Tuning a minibinder against rice germin-like protein 1-1

The target is the cupin type-1 domain of germin-like protein 1-1 from Oryza sativa subsp. japonica.

Target sequence: AGLKNPGNTNNPAGSNVTAANVQSFPGVNTLGVSMARIDYAPGGQNPPHTHPRATEIIFVLEGVLEVGFITTANKLFTKTVTAGEVFVFPRGLVHFQQNRGHGPAAVIAAFNSQLQGTQAIAATLFAAAPPVPSDVLAKAFRVDVPQVD

Starting binder sequence: GEEEEEEEEEEEDKELQALIKALVQLILDLLQNDGGFDEIKVIPLKDPDDPDDIKEKFSKFLFKNLDDYKDVIDVEYDEDEDEIIIRVIKKKN

The predicted pose of the binder on its target:
Amino acid sequence: AGLKNPGNTNNPAGSNVTAANVQSFPGVNTLGVSMARIDYAPGGQNPPHTHPRATEIIFVLEGVLEVGFITTANKLFTKTVTAGEVFVFPRGLVHFQQNRGHGPAAVIAAFNSQLQGTQAIAATLFAAAPPVPSDVLAKAFRVDVPQVD
Amino acid sequence: GEEEEEEEEEEEDKELQALIKALVQLILDLLQNDGGFDEIKVIPLKDPDDPDDIKEKFSKFLFKNLDDYKDVIDVEYDEDEDEIIIRVIKKKN
């Protein structure tokens, strides 16, 4: 059910994650996996995030997506993927998807854990409660982020 | 040390194999259900500088798991596009 129907993408990110009922795929359930459908409006993004406890695969159902992940050596891998293509995001690595196309995009995502976790990079750093101390963030970003060029 | 590194590698291999089994089930479901796909293309992980050689492990585990279904699927590696292409075998007779 959740894998066939688009989710509502009317939000600031332009994307939506709909958890799937793993009972619809009995072989997948015995493997300790979970599944979701992700929808992307034109211009929509699943912003940089990580799944600390799982590797994620996506299968593109519709549209065109730019996808990528960043290795522990700070190397970025990106690819443009279209319907019928599968891409893999290794466990724990920061990754994202961006719909740069003119129409909607959608994927089926699968995780090799039912407790994969999700940490959005921006929300984790800037919207944590209680807040991360400002001096911690200021030092980190002045050292690791170029100033205005 | 050495014992911890071997244990960590075995755990990573188990996790990758579980994901690949899930991927194979997803592929079979999409090809067999009315999802509108005649073929599925898997883009292998690319990290030629990764000392763990994860692209080679990914491809090896994927082909190993797909071999269990060789009577129902055909698997091709396209060297020019660096893609693994999976199609349902249409049997005549």

Every structure and every change in binding described here is computed, not measured.

After the binder swaps E15->N + K21->Y + I40->K, does binding to the target go down?

Prediction: Yes, it goes down. The mutant removes two charges from the binder's first helix and adds one to its first strand. Neither it nor the starting design can be placed reliably on the target, so no contact explains the loss. The starting design remains the running best.

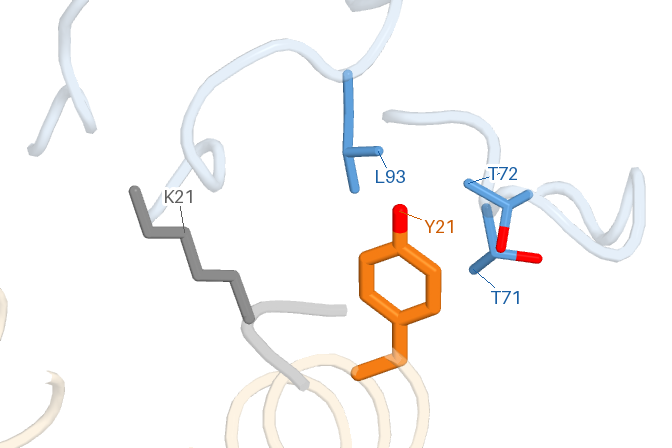
K21->Y near target T71, T72 and L93, with the old binder laid onto the new pose, the old side chain in gray, the new one in orange and target residues in blue. Throughout, dashed lines are the polar contacts of just the one model drawn; the discussion ignores those that don't recur across predictions.

True or false: A22->Y + Q25->F + K41->R would boost the binder's affinity for the target.

Prediction: False; affinity goes down. Two aromatic rings join the first helix, while the first-strand swap keeps its positive charge. The binding arrangement is still uncertain, and the blame cannot be divided among the swaps.

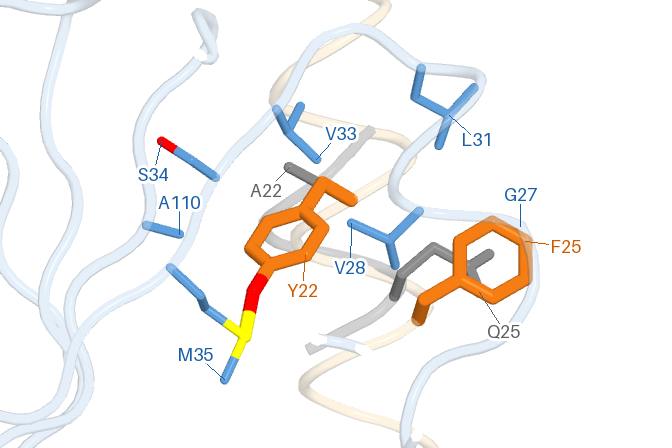
A22->Y + Q25->F, with target residues including V28, L31, V33 and M35.

What is the net effect on binding when the running best takes on L19->E + L23->A + L45->V?

Prediction: A net loss. In the first helix one leucine becomes charged and another shrinks, and a loop leucine is shortened too. Having less nonpolar surface to bury may be the cost, but there is no dependable pose to confirm it.

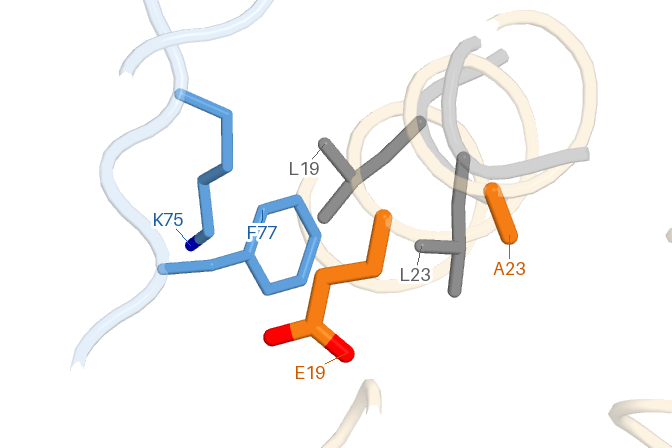
L19->E + L23->A near target K75 and F77, with the old binder laid onto the new pose.

Does F58->W hurt or help binding to the target?

Prediction: It hurts. This position in the binder's second helix stays aromatic but gets bulkier. With neither design settled on the target, it is unclear whether the trouble lies at the interface or within the binder.

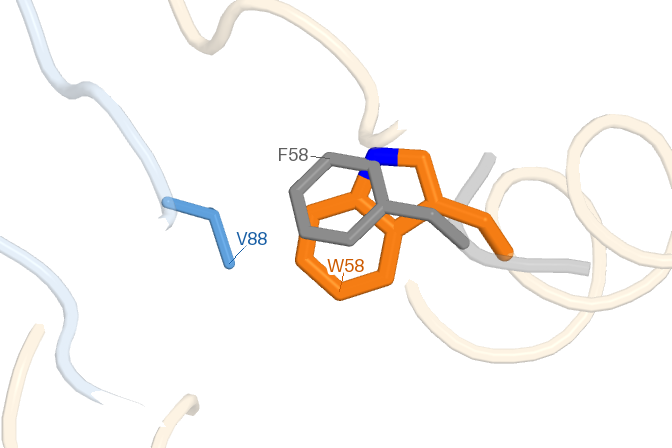
F58->W beside target V88.

How would you rate D49->F: helps, hurts, or neutral?

Prediction: Hurts. A binder loop trades a small acidic side chain for a nonpolar ring. Aspartate often suits exposed loops, though the placement of both designs is too doubtful to show a specific cause.

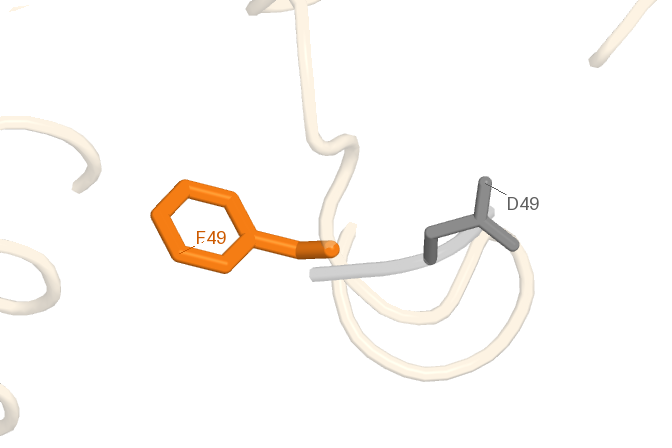
D49->F, with the old binder laid onto the new pose and no target residue near enough to draw.

With L19->D alone, does binding go down?

Prediction: Yes, it goes down. Again no trustworthy pose emerges. Both mutants with an acid at binder position 19 have lost ground, which suggests that this part of the first helix prefers a nonpolar side chain. The starting design is still the running best.

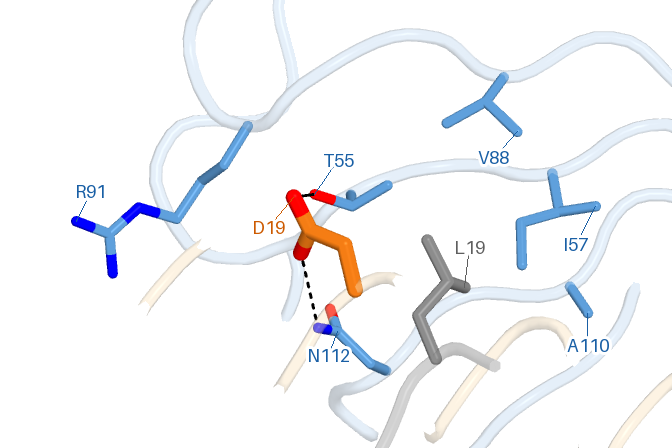
L19->D among target T55, I57, V88, R91, A110 and N112.

True or false: L45->P would raise the binder's affinity.

Prediction: True, affinity goes up sharply. The binder now takes a well-defined position, with P45, in the loop after its first strand, resting against target V88. Proline restricts the backbone while offering a compact nonpolar ring, so it may hold the loop in a shape that fits this hydrophobic spot. This mutant becomes the running best.

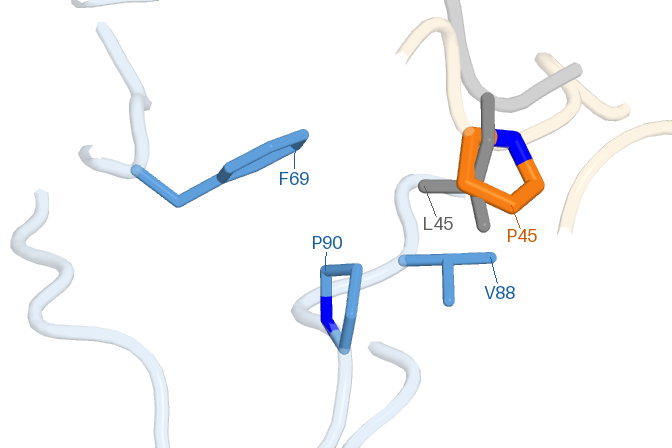
L45->P with target F69, V88 and P90.

What is the net effect on binding of Q25->M + I54->T + F61->V?

Prediction: A large net loss. In the binder's first helix, Q25 has no lasting target contact, and M25 only grazes target F25, V28 and L31. Binder positions 54 and 61, in the second helix, make no consistent contact before or after. Elsewhere, binder P48 replaces D47 against target T71, and binder D49 loses its salt bridge to target K75. The second-helix swaps may disturb the fold that supports this loop, but this mutant cannot separate the three.

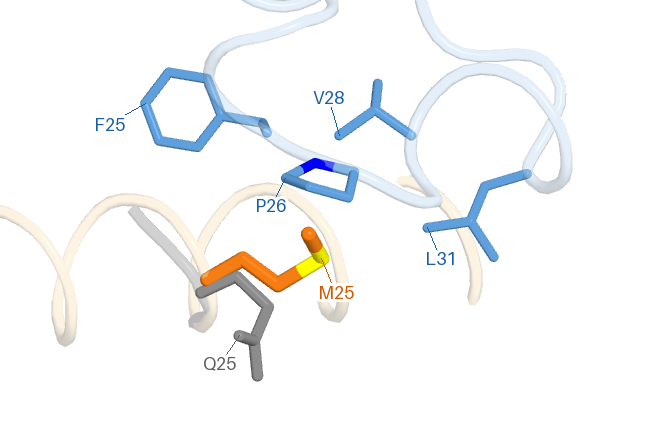
Q25->M with target F25, P26, V28 and L31.

Does I54->T by itself hurt or help binding?

Prediction: It hurts badly. Neither side chain holds on to the target, yet contacts shift in the first helix: binder Q25 gains target V28, and binder L26 loses target F59. A smaller, polar residue may weaken the binder's internal packing, although the contacts do not establish that. This swap alone could account for the previous mutant's loss.

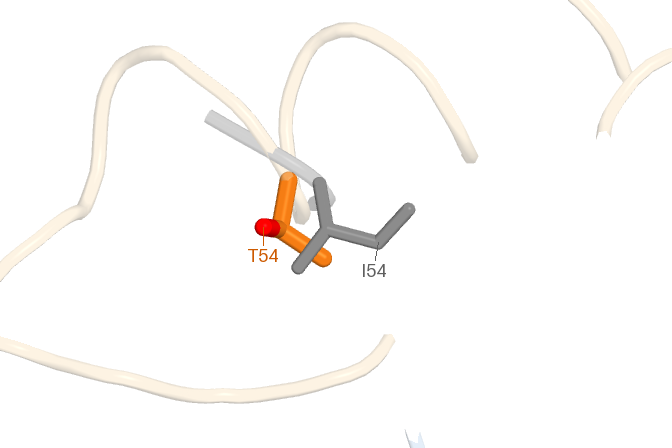
I54->T, with no target residue near enough to draw.

How would you rate D29->Y + L30->F + V88->P: helps, hurts, or neutral?

Prediction: Helps. In the binder's first helix, D29 only brushes target F25, whereas Y29 packs against it. Binder F30 keeps the leucine's contact with target F59 and also reaches target L61. Binder position 88, in the third strand, has no regular target contact in either form. Meanwhile binder Q25 gains target V28, binder L26 loses target F59, and binder F37 loses target L61.

The two rings plausibly cover this nonpolar patch better, but no swap is tested alone, so none can take the credit. All three are carried into the running best.

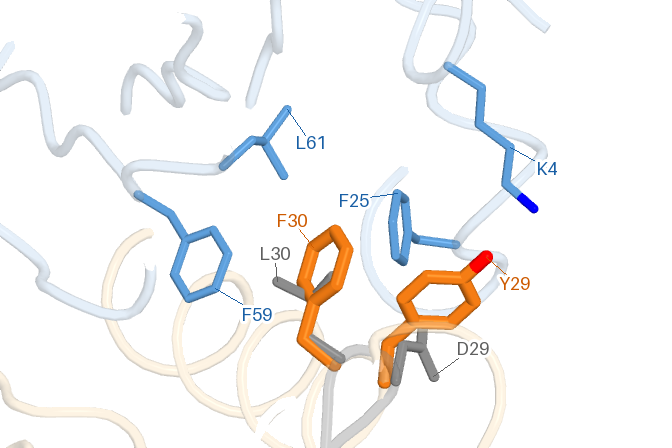
D29->Y + L30->F with target K4, F25, F59 and L61.

After E12->F + A18->G + L26->M, does binding go down?

Prediction: No, it stays about level. All three sit in the binder's first helix. F12 just skims target R91, where E12 has no stable contact. G18 gives up the alanine's packing on target L31 for glancing contacts with target L31 and V33. M26 keeps the leucine's partners, target F25, M35 and I108, and adds target I57, while binder F30 gains target F25. Small gains and losses may cancel, and the swaps are not kept.

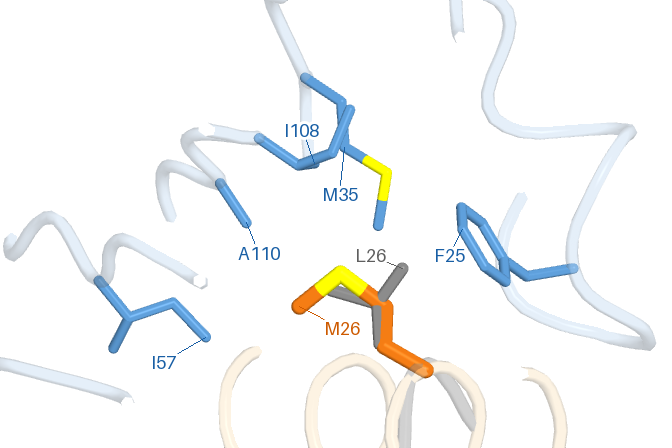
L26->M among target F25, M35, I57, I108 and A110.

True or false: F37->Q would boost affinity for the target.

Prediction: False; affinity goes down. From a binder loop, F37 lies against target F59, A83 and G84, but Q37 retains only G84. A flexible, polar amide is probably a poor substitute for a broad ring beside target F59.

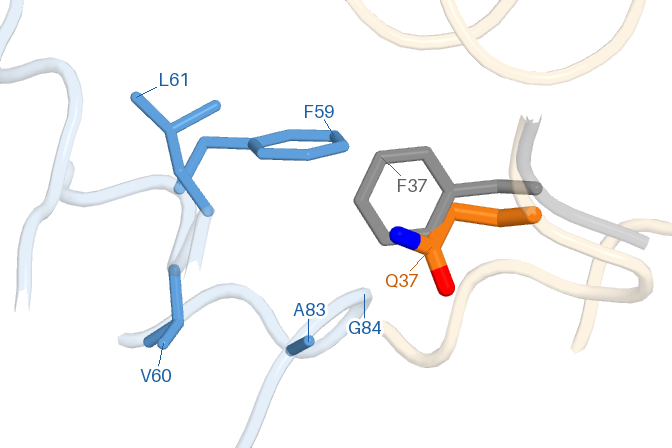
F37->Q with target F59, V60, L61, A83 and G84.

What is the net effect on binding when the running best receives E15->D + I40->T + D47->E?

Prediction: A large net loss. In the running best, E15 in the first helix forms a salt bridge with target R91 and a backbone hydrogen bond to target N112. Binder I40 in the first strand meets target F59, and the loop residue D47 meets target T71. The mutant no longer has a reliable pose. Changing the reach of two acids and making a nonpolar contact polar could each contribute, but their shares are unknown.

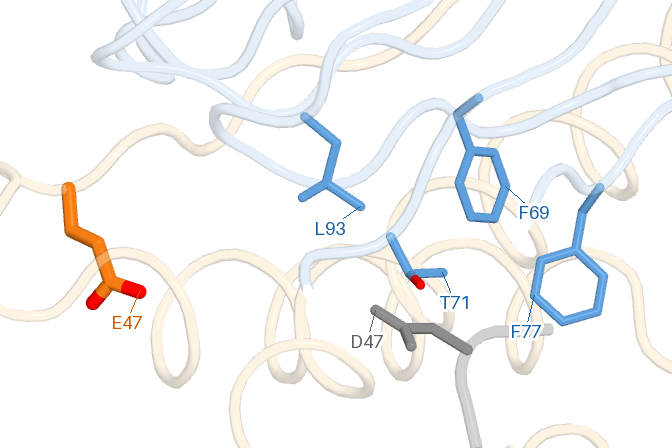
D47->E near target F69, T71, F77 and L93, with the mutant laid onto the earlier design's pose.

Does L19->Y + K46->L + D47->N hurt or help binding?

Prediction: It hurts greatly. Before the swaps, binder L19 nestles among target T55, I57, A110, F111 and N112, while the binder's loop residues K46 and D47 touch target F77 and T71, respectively. Afterward the binder cannot be placed with confidence. Tyrosine may be too large for the leucine's niche, though the loop swaps could matter as much.

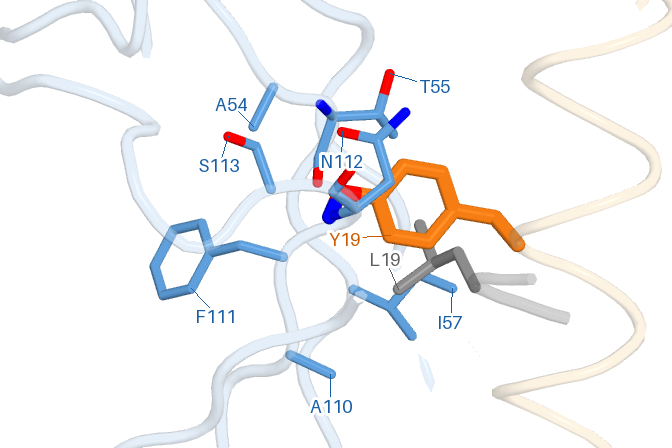
L19->Y with target residues including T55, I57, A110, F111 and N112.

How would you rate I40->Y: helps, hurts, or neutral?

Prediction: Hurts, by a wide margin. Like the isoleucine, Y40 packs against target F59. Binder L26 regains target F59, binder F37 regains target L61, binder K41 forms a salt bridge with target E85, and binder E83 is no longer close to that like charge. These changes look favorable and do not explain the loss. Perhaps the strand needs a compact, branched side chain here.

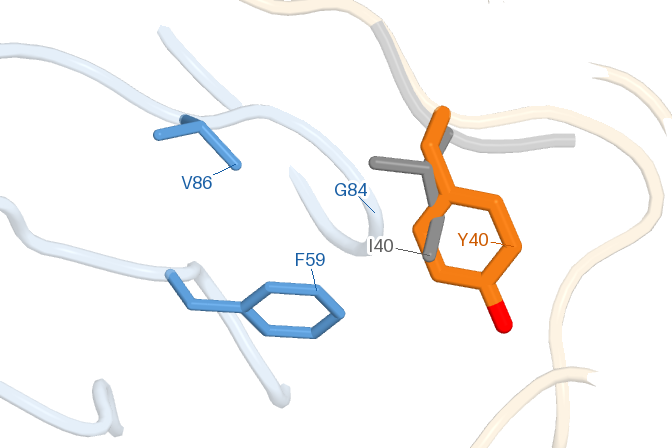
I40->Y with target F59, G84 and V86.

With Q25->M alone, does binding go down?

Prediction: No, it stays roughly level. Binder Q25 leans on target V28, while M25 leans on target F25 instead. The first helix seems to trade one contact for another of similar worth, and the running best is unchanged.

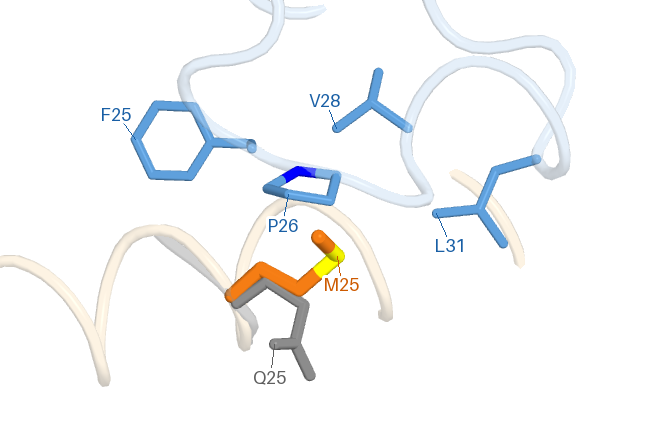
Q25->M beside target F25, P26, V28 and L31.

The best design overall carries D29->Y + L30->F + L45->P + V88->P. It has a confidently modelled interface and is predicted to bind far better than the start.

Final binder sequence: GEEEEEEEEEEEDKELQALIKALVQLILYFLQNDGGFDEIKVIPPKDPDDPDDIKEKFSKFLFKNLDDYKDVIDVEYDEDEDEIIIRPIKKKN

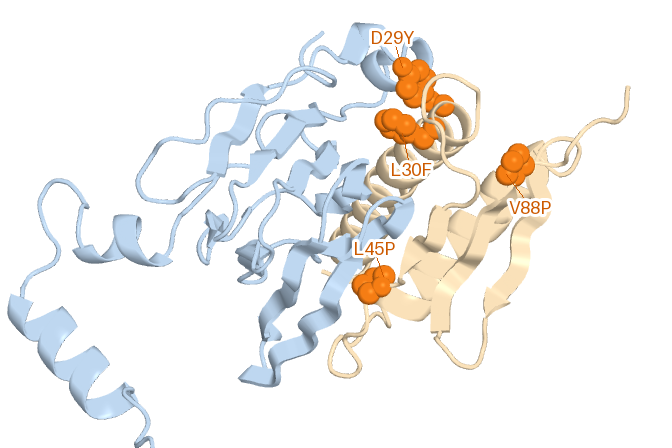
The whole final complex, with the target in pale blue, the binder in pale orange and the side chains that differ from the start as orange spheres.

The predictions favor a binder that covers this target's nonpolar surface with a helix, a strand and their neighboring loops. On the helix, binder L19 and L23 meet target I57, the small A18 and A22 fit against target L31, V28 and V33, and L26 reaches target F25, M35 and I108. Aromatics at binder positions 29 and 30, favored as part of a joint swap, cover target F25, F59 and L61. Target F59 is also flanked by binder F37 and I40, which are preferred over glutamine and tyrosine, respectively.

Along the strand, binder K41 and I43 make backbone hydrogen bonds with the target's G84 to V86 stretch. Proline at binder position 45, against target V88 and P90, gives the clearest predicted gain from a single swap. Acids at binder positions 15, 49 and 83 pair with target R91, K75 and K79, and binder position 25 accepts glutamine or methionine.

The predictions argue against an acid at binder position 19, a bulky ring at 40, and threonine at 54, even though that residue makes no steady contact with the target. Phenylalanine at 49 and tryptophan at 58 are also disfavored, though both are tested only in designs with an uncertain pose.